The target was an OmpH family outer membrane protein from Arachidicoccus.

Target sequence: MKKVIFSLVAIIGLGIATNNVKAQSSLKIGVFDIDQMVSAMPEMKDVQVKMQSYQKDTLGGERDQLSTLLENQQNTYKADSAAKKSQAILDYDRNQLGTLYSKLVNWQQYVQQASQNKYGELTQGMYTKAAAAFKKVVAAQKITLVLKPDVIQYADDKQIVNLFIPVAKELGVNLNAEGNSPAEGK

Starting minibinder sequence: PEFFREFQEDNQRDFLDLLRIIFRFFREYSDDLRPDLEPFFEALRQAARSGDPEERRLVEEFEELLR

In silico complex, binder last:
């Protein structure tokens, strides 16, 4: 009887000790950049092709139209001025030039904003997928805080977990086909 | 992504090309067109102070023509 009781106590003590050793730290820090992940997704090749076509065909077409309208209106004013047309005609011609020049002043801002809007439209589904994969990895690895790389001046490698590769694996991204990640800290 | 940098460079080149169209024409017609273009010139002066050095140089050359 005494040997059985001691054996029972030893088994209970080991079980309690091993369960207590499973205690997780209160803070587990990950490093991740979703923009970098989206840039590495294979769908980005299709986005890049569509962005290049948008730039060349849509925005380039609008630029070519603006350039043509501008030159035609300048030539109209030149011809009407040389022909000594009425002040009402010349005033109309100058107003049309002013409208076209105002479009030129706003051109760079318009194109930049149109490009950003188109990119956001084309990548919305990719950001949704990357965010879902990121949430799964954070939960699976019990990460409590995630920082972007650019806010970290220094961190010991043992203090942080780089989440790029785990999130890429969750997405099914083949990093060998795209070349290696810029972050070597696996 | 890196292709945005290429797009921004292409857009700046396109803008400079449009400016050259205006400046070439305005060189011949500046006295007739100056009142109608004053809001445009003010916007260009503001852009040049904060923009690309090549844009600033073109605007400065254009302003010398207006004196």
């Amino acid at each position: 009887m005494k040997k059985v009781i001691f054996s029972l106590v030893a088994i209970i003590g080991l079980g309690i000790a091993t369960n207590n050793v499973k205690a997780q730290s209160s803070l587990k820090i990950g490093v991740f950049d979703i923009d970098q992940m989206v840039s590495a997704m294979p769908e980005m090749k299709d986005v890049q092709v569509k962005m290049q076509s948008y730039q060349k065909d849509t925005l380039g077409g609008e630029r070519d139209q603006l350039s043509t309208l501008l030159e035609n209106q300048q030539n109209t004013y030149k011809a009407d001025s040389a022909a000594k047309k009425s002040q009402a005609i010349l005033d109309y011609d100058r107003n049309q030039l002013g409208t076209l020049y105002s479009k030129l002043v706003n051109w760079q801002q318009y194109v930049q904003q149109a490009s950003q809007n188109k990119y956001g439209e084309l990548t919305q589904g990719m950001y949704t997928k990357a965010a879902a994969a990121f949430k799964k990895v954070v939960a699976a690895q019990k990460i409590t805080l995630v920082l972007k790389p650019d806010v970290i001046q220094y961190a010991d490698d043992k203090q942080i977990v780089n989440l790029f590769i785990p999130v890429a694996k969750e997405l099914g991204v083949n990093l060998n086909a795209e070349g290696n990640s810029p972050a070597e800290g696996k | 992504p890196e292709f945005f940098r290429e797009f921004q460079e292409d857009n700046q080149r396109d803008f400079l090309d449009l400016l050259r169209i205006i400046f070439r024409f305005f060189r011949e017609y500046s006295d007739d067109l100056r009142p109608d273009l004053e809001p445009f010139f003010e916007a260009l002066r503001q852009a040049a102070r904060s923009g690309d050095p090549e844009e600033r140089r073109l605007v400065e050359e254009f302003e010398e023509l207006l004196r």

All structures and binding outcomes described here are model predictions, and experiments might show something different.

The first trial made the mutation Ile22Ala in the binder's first helix. Versus the starting design, this variant was predicted to be the stronger binder. Isoleucine had rested against the target's Leu70, Tyr101 and Leu104, whereas alanine reached only Tyr101. Nearby, however, the binder's Leu18, Phe25 and Phe40 picked up the target's Leu66, Leu97 and Gly98, respectively, although Phe40 let go of Leu104. Removing a bulky branched side chain may have let the helix settle more comfortably. Ala22 was carried forward.

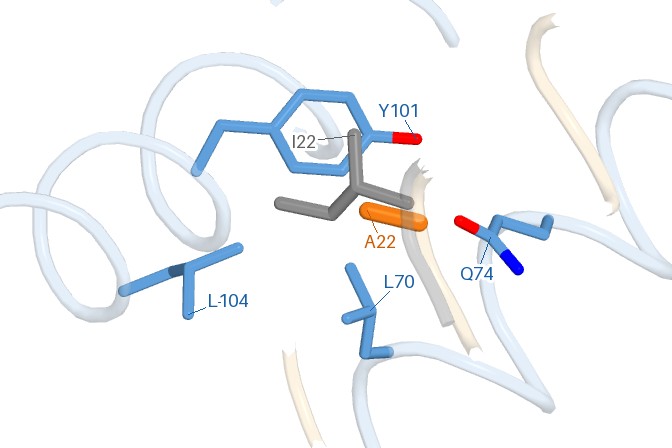
Ile22Ala beside the target's Leu70, Gln74, Tyr101 and Leu104, with the old side chain in gray, the new one in orange and target residues in blue. Here and below, any dashes link polar atoms that lie close in one sampled model; some don't hold up in repeat predictions, and the text doesn't count them.

Once Leu33Phe was introduced in the second trial, the binder was predicted to become tighter. Leucine had lain against the target's Arg94, and phenylalanine kept that contact while extending to Tyr77 and Leu97. A broad aromatic ring probably suited this patch of ring, aliphatic and arginine surfaces better. The gain came even though the binder's Glu28 and Asp36 lost their salt bridges to the target's Lys78 and Arg94. Phe33 joined the best design so far.

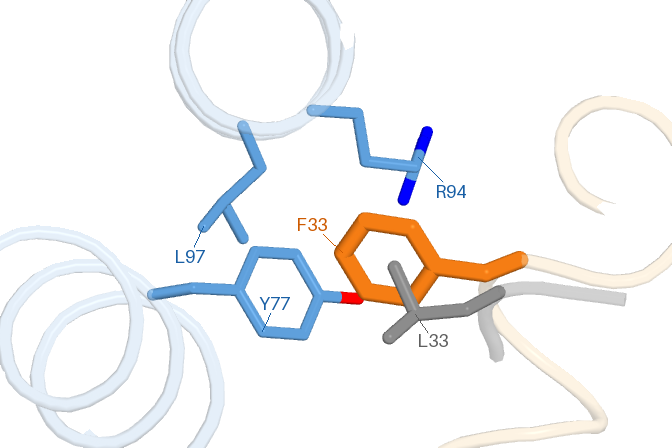
Leu33Phe with the target's Tyr77, Arg94 and Leu97.

The Ile21Lys/Glu55Gln change in the third trial was predicted to hurt binding severely. Ile21 had nestled against the target's Ser67 and Glu71, with a backbone hydrogen bond to Gln74. Lysine only grazed Ser67 and Gln74 and formed no salt bridge with Glu71. In the binder's second helix, position 55 lost a faint contact with the target's Gln108. Poorer packing at position 21 was the likelier cause, although the mutations were not tested separately. Both were discarded.

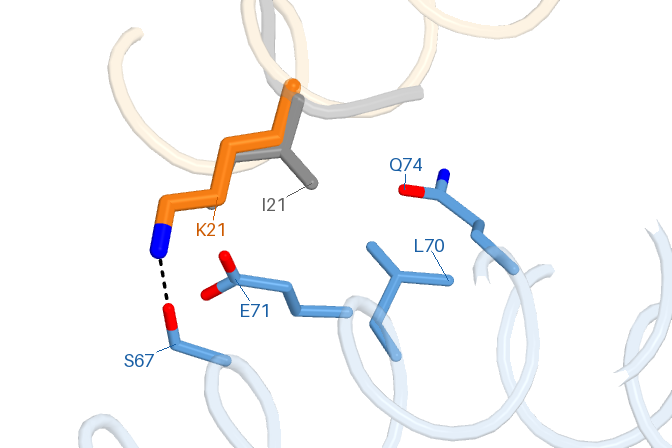
Ile21Lys with the target's Ser67, Leu70, Glu71 and Gln74.

Versus the best design so far, the Phe7Trp/Asp14Glu variant of the fourth trial was expected to be the weaker binder. Phe7 had sat against the target's Met51, Gln52 and Gln55, while the larger tryptophan lay against Gln55 and Val111. Glu14 still touched the target's Arg63 but lacked the salt bridge that aspartate had made. Either the bulkier ring or the longer acid could have been responsible, and neither was kept.

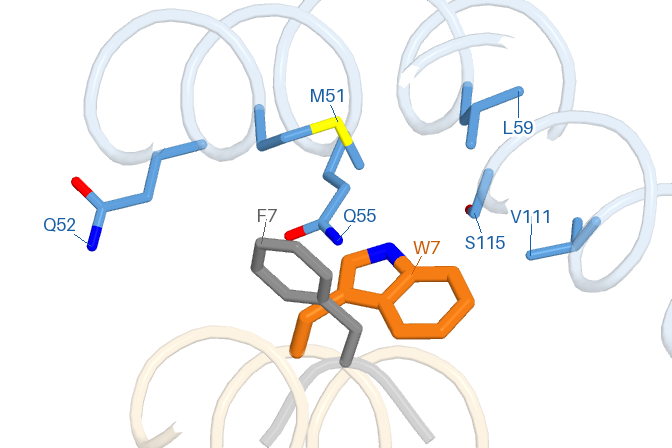
Phe7Trp among the target's Met51, Gln52, Gln55, Val111 and Ser115.

With Asp32Ile/Pro39Arg introduced in the fifth trial, the modelled binding became tighter. Asp32 had hydrogen bonded to the target's Tyr77, and isoleucine merely brushed Tyr77 and Arg94. Arg39 lightly touched the target's Ser102 and Val105, where proline had made no lasting contact. Elsewhere, the binder's Gln12 gained a hydrogen bond to the target's Gln108, and Glu28 recovered its salt bridge. The light contacts of the new side chains explained little, though replacing a proline may have steadied the helix. Both mutations were carried forward.

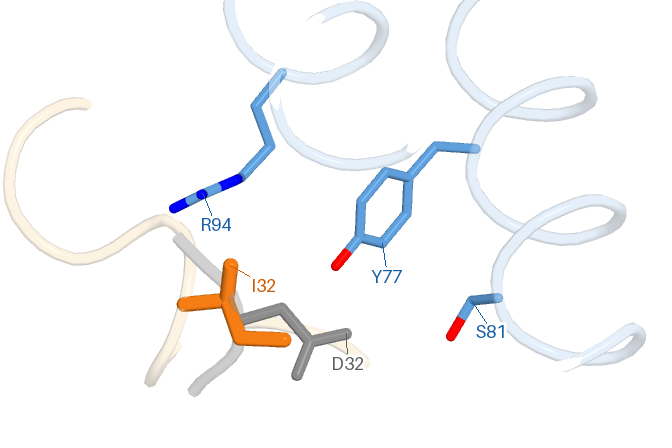
Asp32Ile near the target's Tyr77, Ser81 and Arg94.

The sixth trial's change, Phe7Met/Asp36Pro, was predicted to weaken binding greatly. Methionine preserved the contacts with the target's Met51 and Gln55 and added a backbone hydrogen bond to Gln55, but lost Gln52. Proline gave up the contact that Asp36 had made with the target's Tyr101. Because proline lacks the amide hydrogen used in helical hydrogen bonding, it may also have distorted the binder, although methionine's share of the loss remained unknown. The pair was rejected.

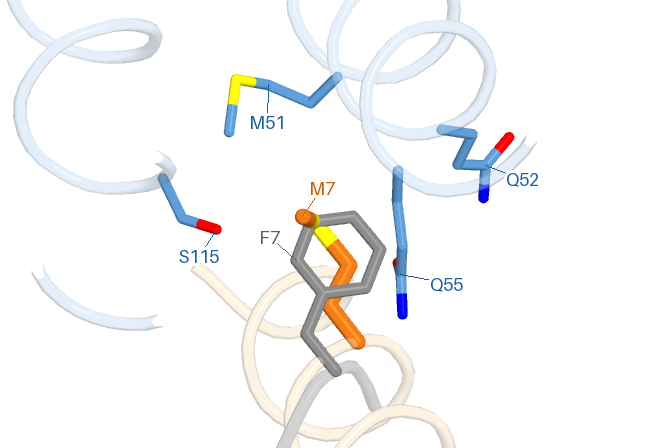
Phe7Met with the target's Met51, Gln52, Gln55 and Ser115.

In the seventh trial, the Asp36Glu variant was predicted to bind about as well as the best design so far. The longer acid left the target's Tyr101 to lie against Arg94 and form a salt bridge with it. The binder's Phe33 also lost Tyr101, while Ala22 regained it. These exchanges apparently balanced, perhaps because a salt bridge near solvent barely repays the cost of displacing water from its charges. Asp36 stayed.

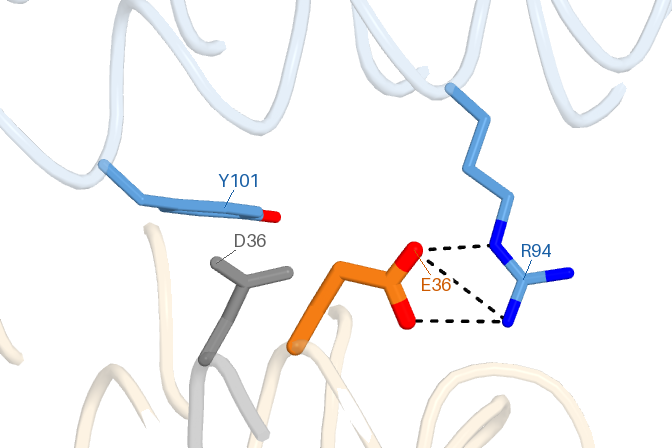
Asp36Glu with the target's Arg94 and Tyr101.

Once Phe25Asn/Phe26Tyr was introduced in the eighth trial, the binder was predicted to become far weaker. Phe25 had been surrounded by the target's Gln74, Tyr77, Lys78 and Leu97, and Phe26 had leaned on Tyr101. The variant could not be placed reliably on the target, so its contacts were unknown. A small polar asparagine would be a poor substitute for such an enclosed ring, though the added hydroxyl at position 26 might also have mattered. Both phenylalanines were retained.

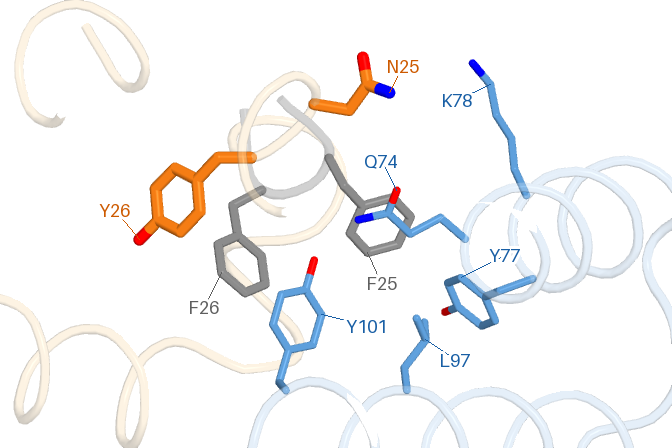
Phe25Asn and Phe26Tyr with the target's Gln74, Tyr77, Lys78, Leu97 and Tyr101.

The Phe25Leu/Ile32Thr change of the ninth trial hurt computed binding badly. Leucine touched only the target's Gln74, abandoning Tyr77, Lys78 and Leu97, and threonine lost the light contacts that Ile32 had made with Tyr77 and Arg94. Since most of the lost packing belonged to position 25, hydrophobic character alone was probably insufficient there without the reach and flat face of the ring. Neither mutation was adopted.

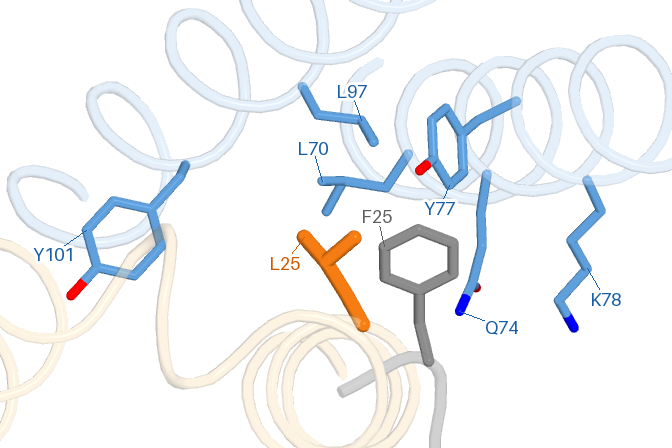
Phe25Leu with the target's Gln74, Tyr77, Lys78 and Leu97.

Compared with the best design so far, the tenth trial's Asn11Asp/Phe25Tyr variant was predicted to be much the weaker binder. Asn11 had hydrogen bonded to the target's Trp107 and the backbone of Gln108, while resting against Gln108 and Val111. No trustworthy arrangement emerged for the variant. Aspartate would bring a charge into that site and remove the amide's hydrogen bond donor, while tyrosine would need room and a partner for its hydroxyl. Either could have been costly, and both were dropped.

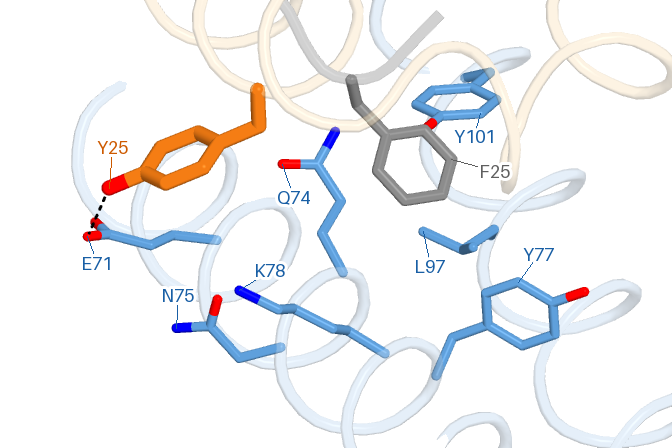
Phe25Tyr with the target's Glu71, Gln74, Asn75, Tyr77, Lys78 and Leu97.

After Phe4Trp was introduced in the eleventh trial, predicted binding was neither tighter nor weaker. Tryptophan met the same target residues as phenylalanine: Met51, Ser115 and Tyr119. The binder's Phe7 shifted from the target's Met51 and Gln52 toward Val111, Gln112 and Ser115, and Pro1 lost Tyr119. This end of the interface seemed able to rearrange around a larger ring without profiting from it, so Phe4 remained.

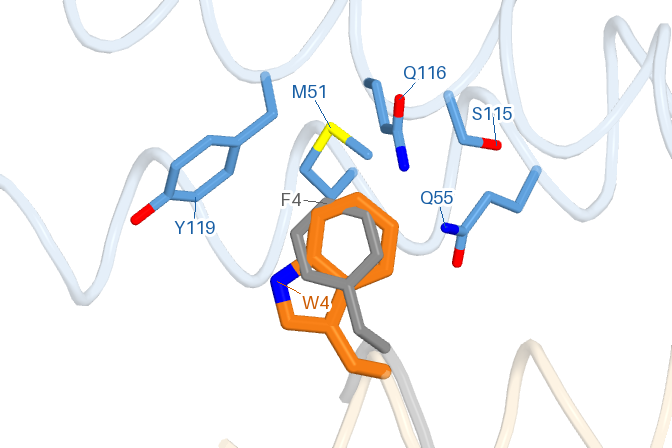
Phe4Trp with the target's Met51, Ser115 and Tyr119.

The Asp10Arg/Phe40Ile change in the twelfth trial was predicted to help binding. Asp10 had made no persistent contact, whereas arginine just reached the target's Gln55 and Lys56. Isoleucine kept Phe40's contacts with the target's Tyr101 and Leu104 but released Val105, which the binder's Ala43 took up. The binder's Phe3 also gained the target's Met44. A smaller side chain at position 40 may have allowed closer seating, and removing an acid near Lys56 was not an obvious advantage, but neither mutation could be credited alone. Both entered the best design so far.

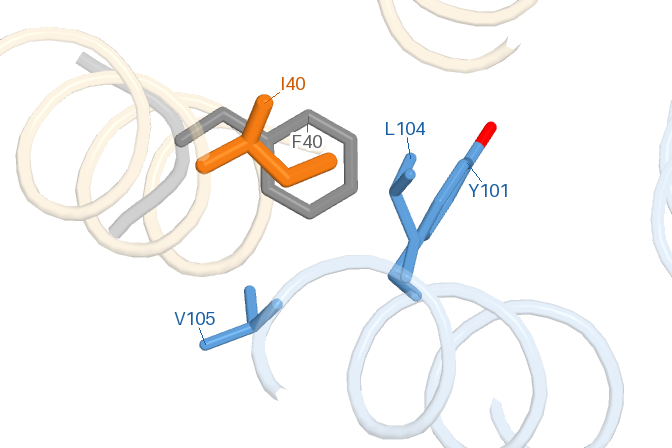
Phe40Ile with the target's Tyr101, Leu104 and Val105.

Against the best design so far, the Ile21Leu variant of the thirteenth trial was expected to be an equally good binder. Leucine reproduced isoleucine's packing against the target's Ser67, Leu70 and Glu71, along with the backbone hydrogen bond to Gln74. The site appeared indifferent to where an aliphatic side chain of this size branched. Ile21 was left in place.

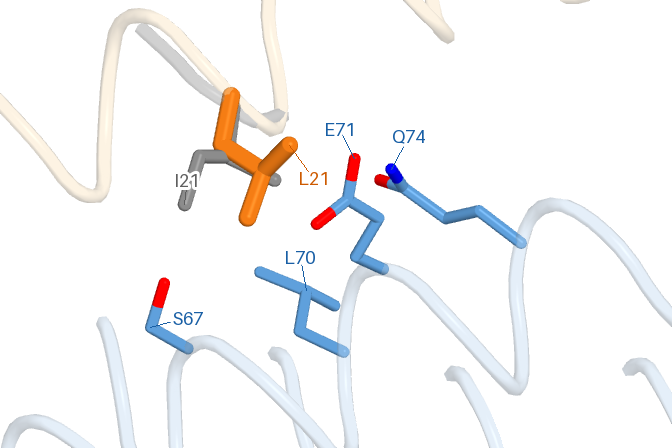
Ile21Leu with the target's Ser67, Leu70, Glu71 and Gln74.

Once Phe33Glu was introduced in the fourteenth trial, the modelled binding became far weaker. The ring had contacted the target's Tyr77, Arg94, Leu97 and Tyr101, but glutamate retained only Arg94, with which it formed a salt bridge. The binder's Ile32 also lost Arg94, and Arg39 lost a hydrogen bond to the target's Ser102. Charge pairing apparently could not replace nonpolar packing here, in keeping with the earlier preference for phenylalanine over leucine. Phe33 was retained.

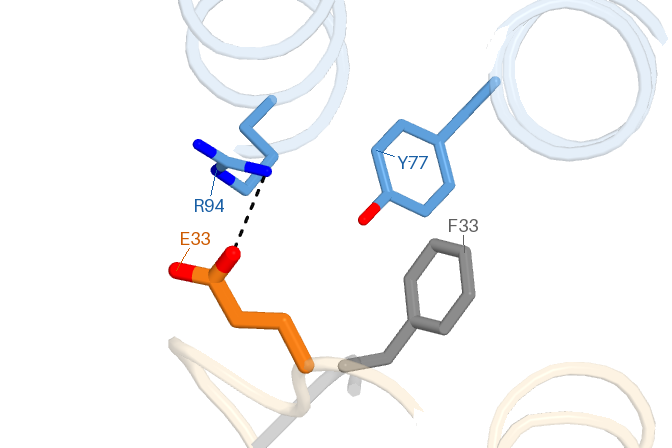
Phe33Glu with the target's Tyr77 and Arg94, the old binder laid onto the new pose.

The fifteenth trial's Arg10Leu/Leu19Asp change was predicted to harm binding greatly. Arg10 had only skimmed the target's Gln55 and Lys56, while Leu19 had pressed against Leu104. The variant had no dependable binding geometry from which to read new contacts. Placing a carboxylate against a hydrophobic leucine was the more plausible problem, though an effect at position 10 could not be excluded. Both mutations were discarded.

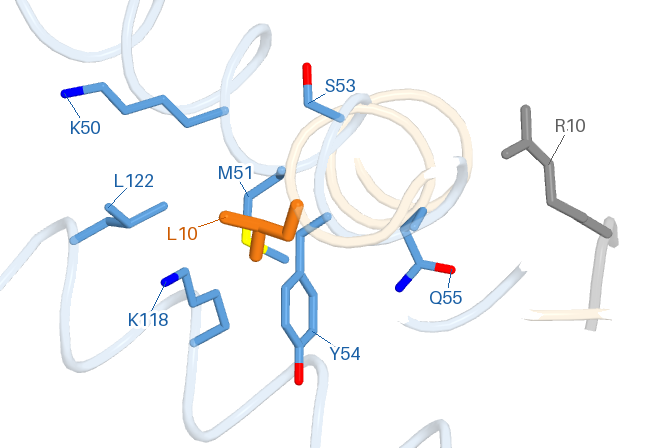
Arg10Leu near the target's Met51, Tyr54, Gln55 and Lys118, the variant laid onto the earlier design's pose.

Versus the best design so far, the Ile40Trp/Ala47Thr variant of the sixteenth trial was predicted to be the weaker binder. Tryptophan kept the target's Tyr101 but exchanged Leu104 for Gly98. Threonine lightly touched the target's Val105 as well as Gln108, which alanine had already brushed. The binder's Phe3, Ile32 and Asp36 lost their hold on the target's Met44, Arg94 and Tyr101, respectively. The large indole may have disturbed the seating of the helix, although threonine could have contributed. Neither was kept.

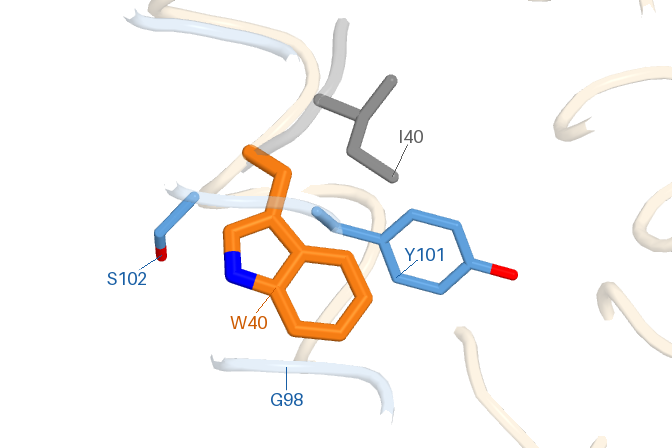
Ile40Trp with the target's Gly98, Tyr101 and Ser102, the old binder laid onto the new pose.

With Ile21Val introduced in the seventeenth trial, computed binding was essentially unchanged. The shorter valine lost the target's Ser67 and Leu70 but kept Glu71 and the backbone hydrogen bond to Gln74. Meanwhile, the binder's Leu18 reached the target's Arg63, and Arg24 formed a salt bridge with Glu71, possibly offsetting the lost packing. Ile21 stayed.

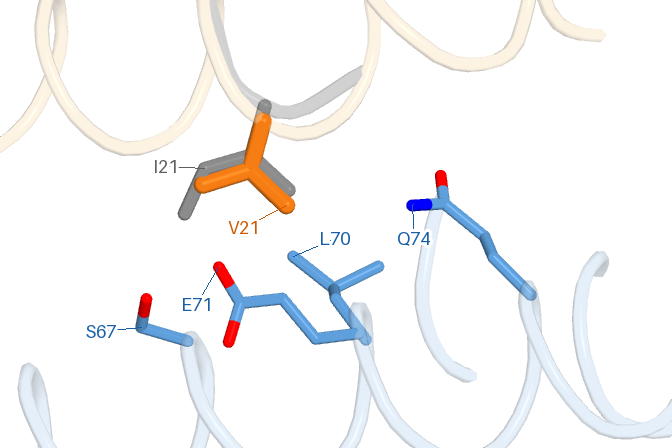
Ile21Val with the target's Ser67, Leu70, Glu71 and Gln74.

The best design overall came from the twelfth trial and carried Asp10Arg/Ile22Ala/Asp32Ile/Leu33Phe/Pro39Arg/Phe40Ile. It was predicted to bind far better than the starting design, with a confidently modelled interface.

Final sequence: PEFFREFQERNQRDFLDLLRIAFRFFREYSDIFRPDLERIFEALRQAARSGDPEERRLVEEFEELLR

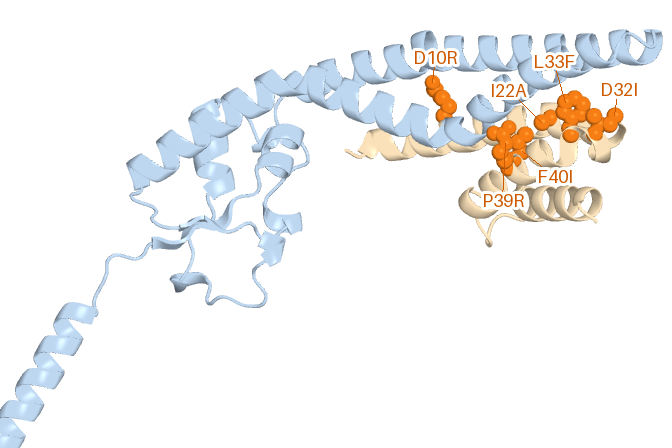
The whole final complex, with the target in pale blue, the binder in pale orange and the side chains that differ from the start as orange spheres.

For this target, the predictions favored a long helix with a largely hydrophobic face. The clearest preference was for phenylalanine at binder position 33, against the target's Tyr77, Arg94, Leu97 and Tyr101. Every variant lacking the neighboring Phe25 also fared badly, though each carried a second mutation. In the middle, the binder's Phe15, Leu18 and Leu19 gathered around the target's Leu104, with Asn11 beside Gln108 and Val111 and Asp14 paired with Arg63. At the amino terminus, the binder's Phe3, Phe4 and Phe7 covered the target's Met51 and its surroundings, and position 4 accepted tryptophan equally well.

Size had to suit each site. The predictions favored alanine over isoleucine at binder position 22 and, less certainly, isoleucine over larger rings at 40, while isoleucine, leucine and valine all served at 21. Arg10, Ile32 and Arg39 arrived in favorable pairs, with their individual worth unresolved. The predictions argued against trading the ring at 33 for a salt bridge and, from paired mutations only, against charges at 11, 19 or 21, replacements for Phe7, and proline at 36.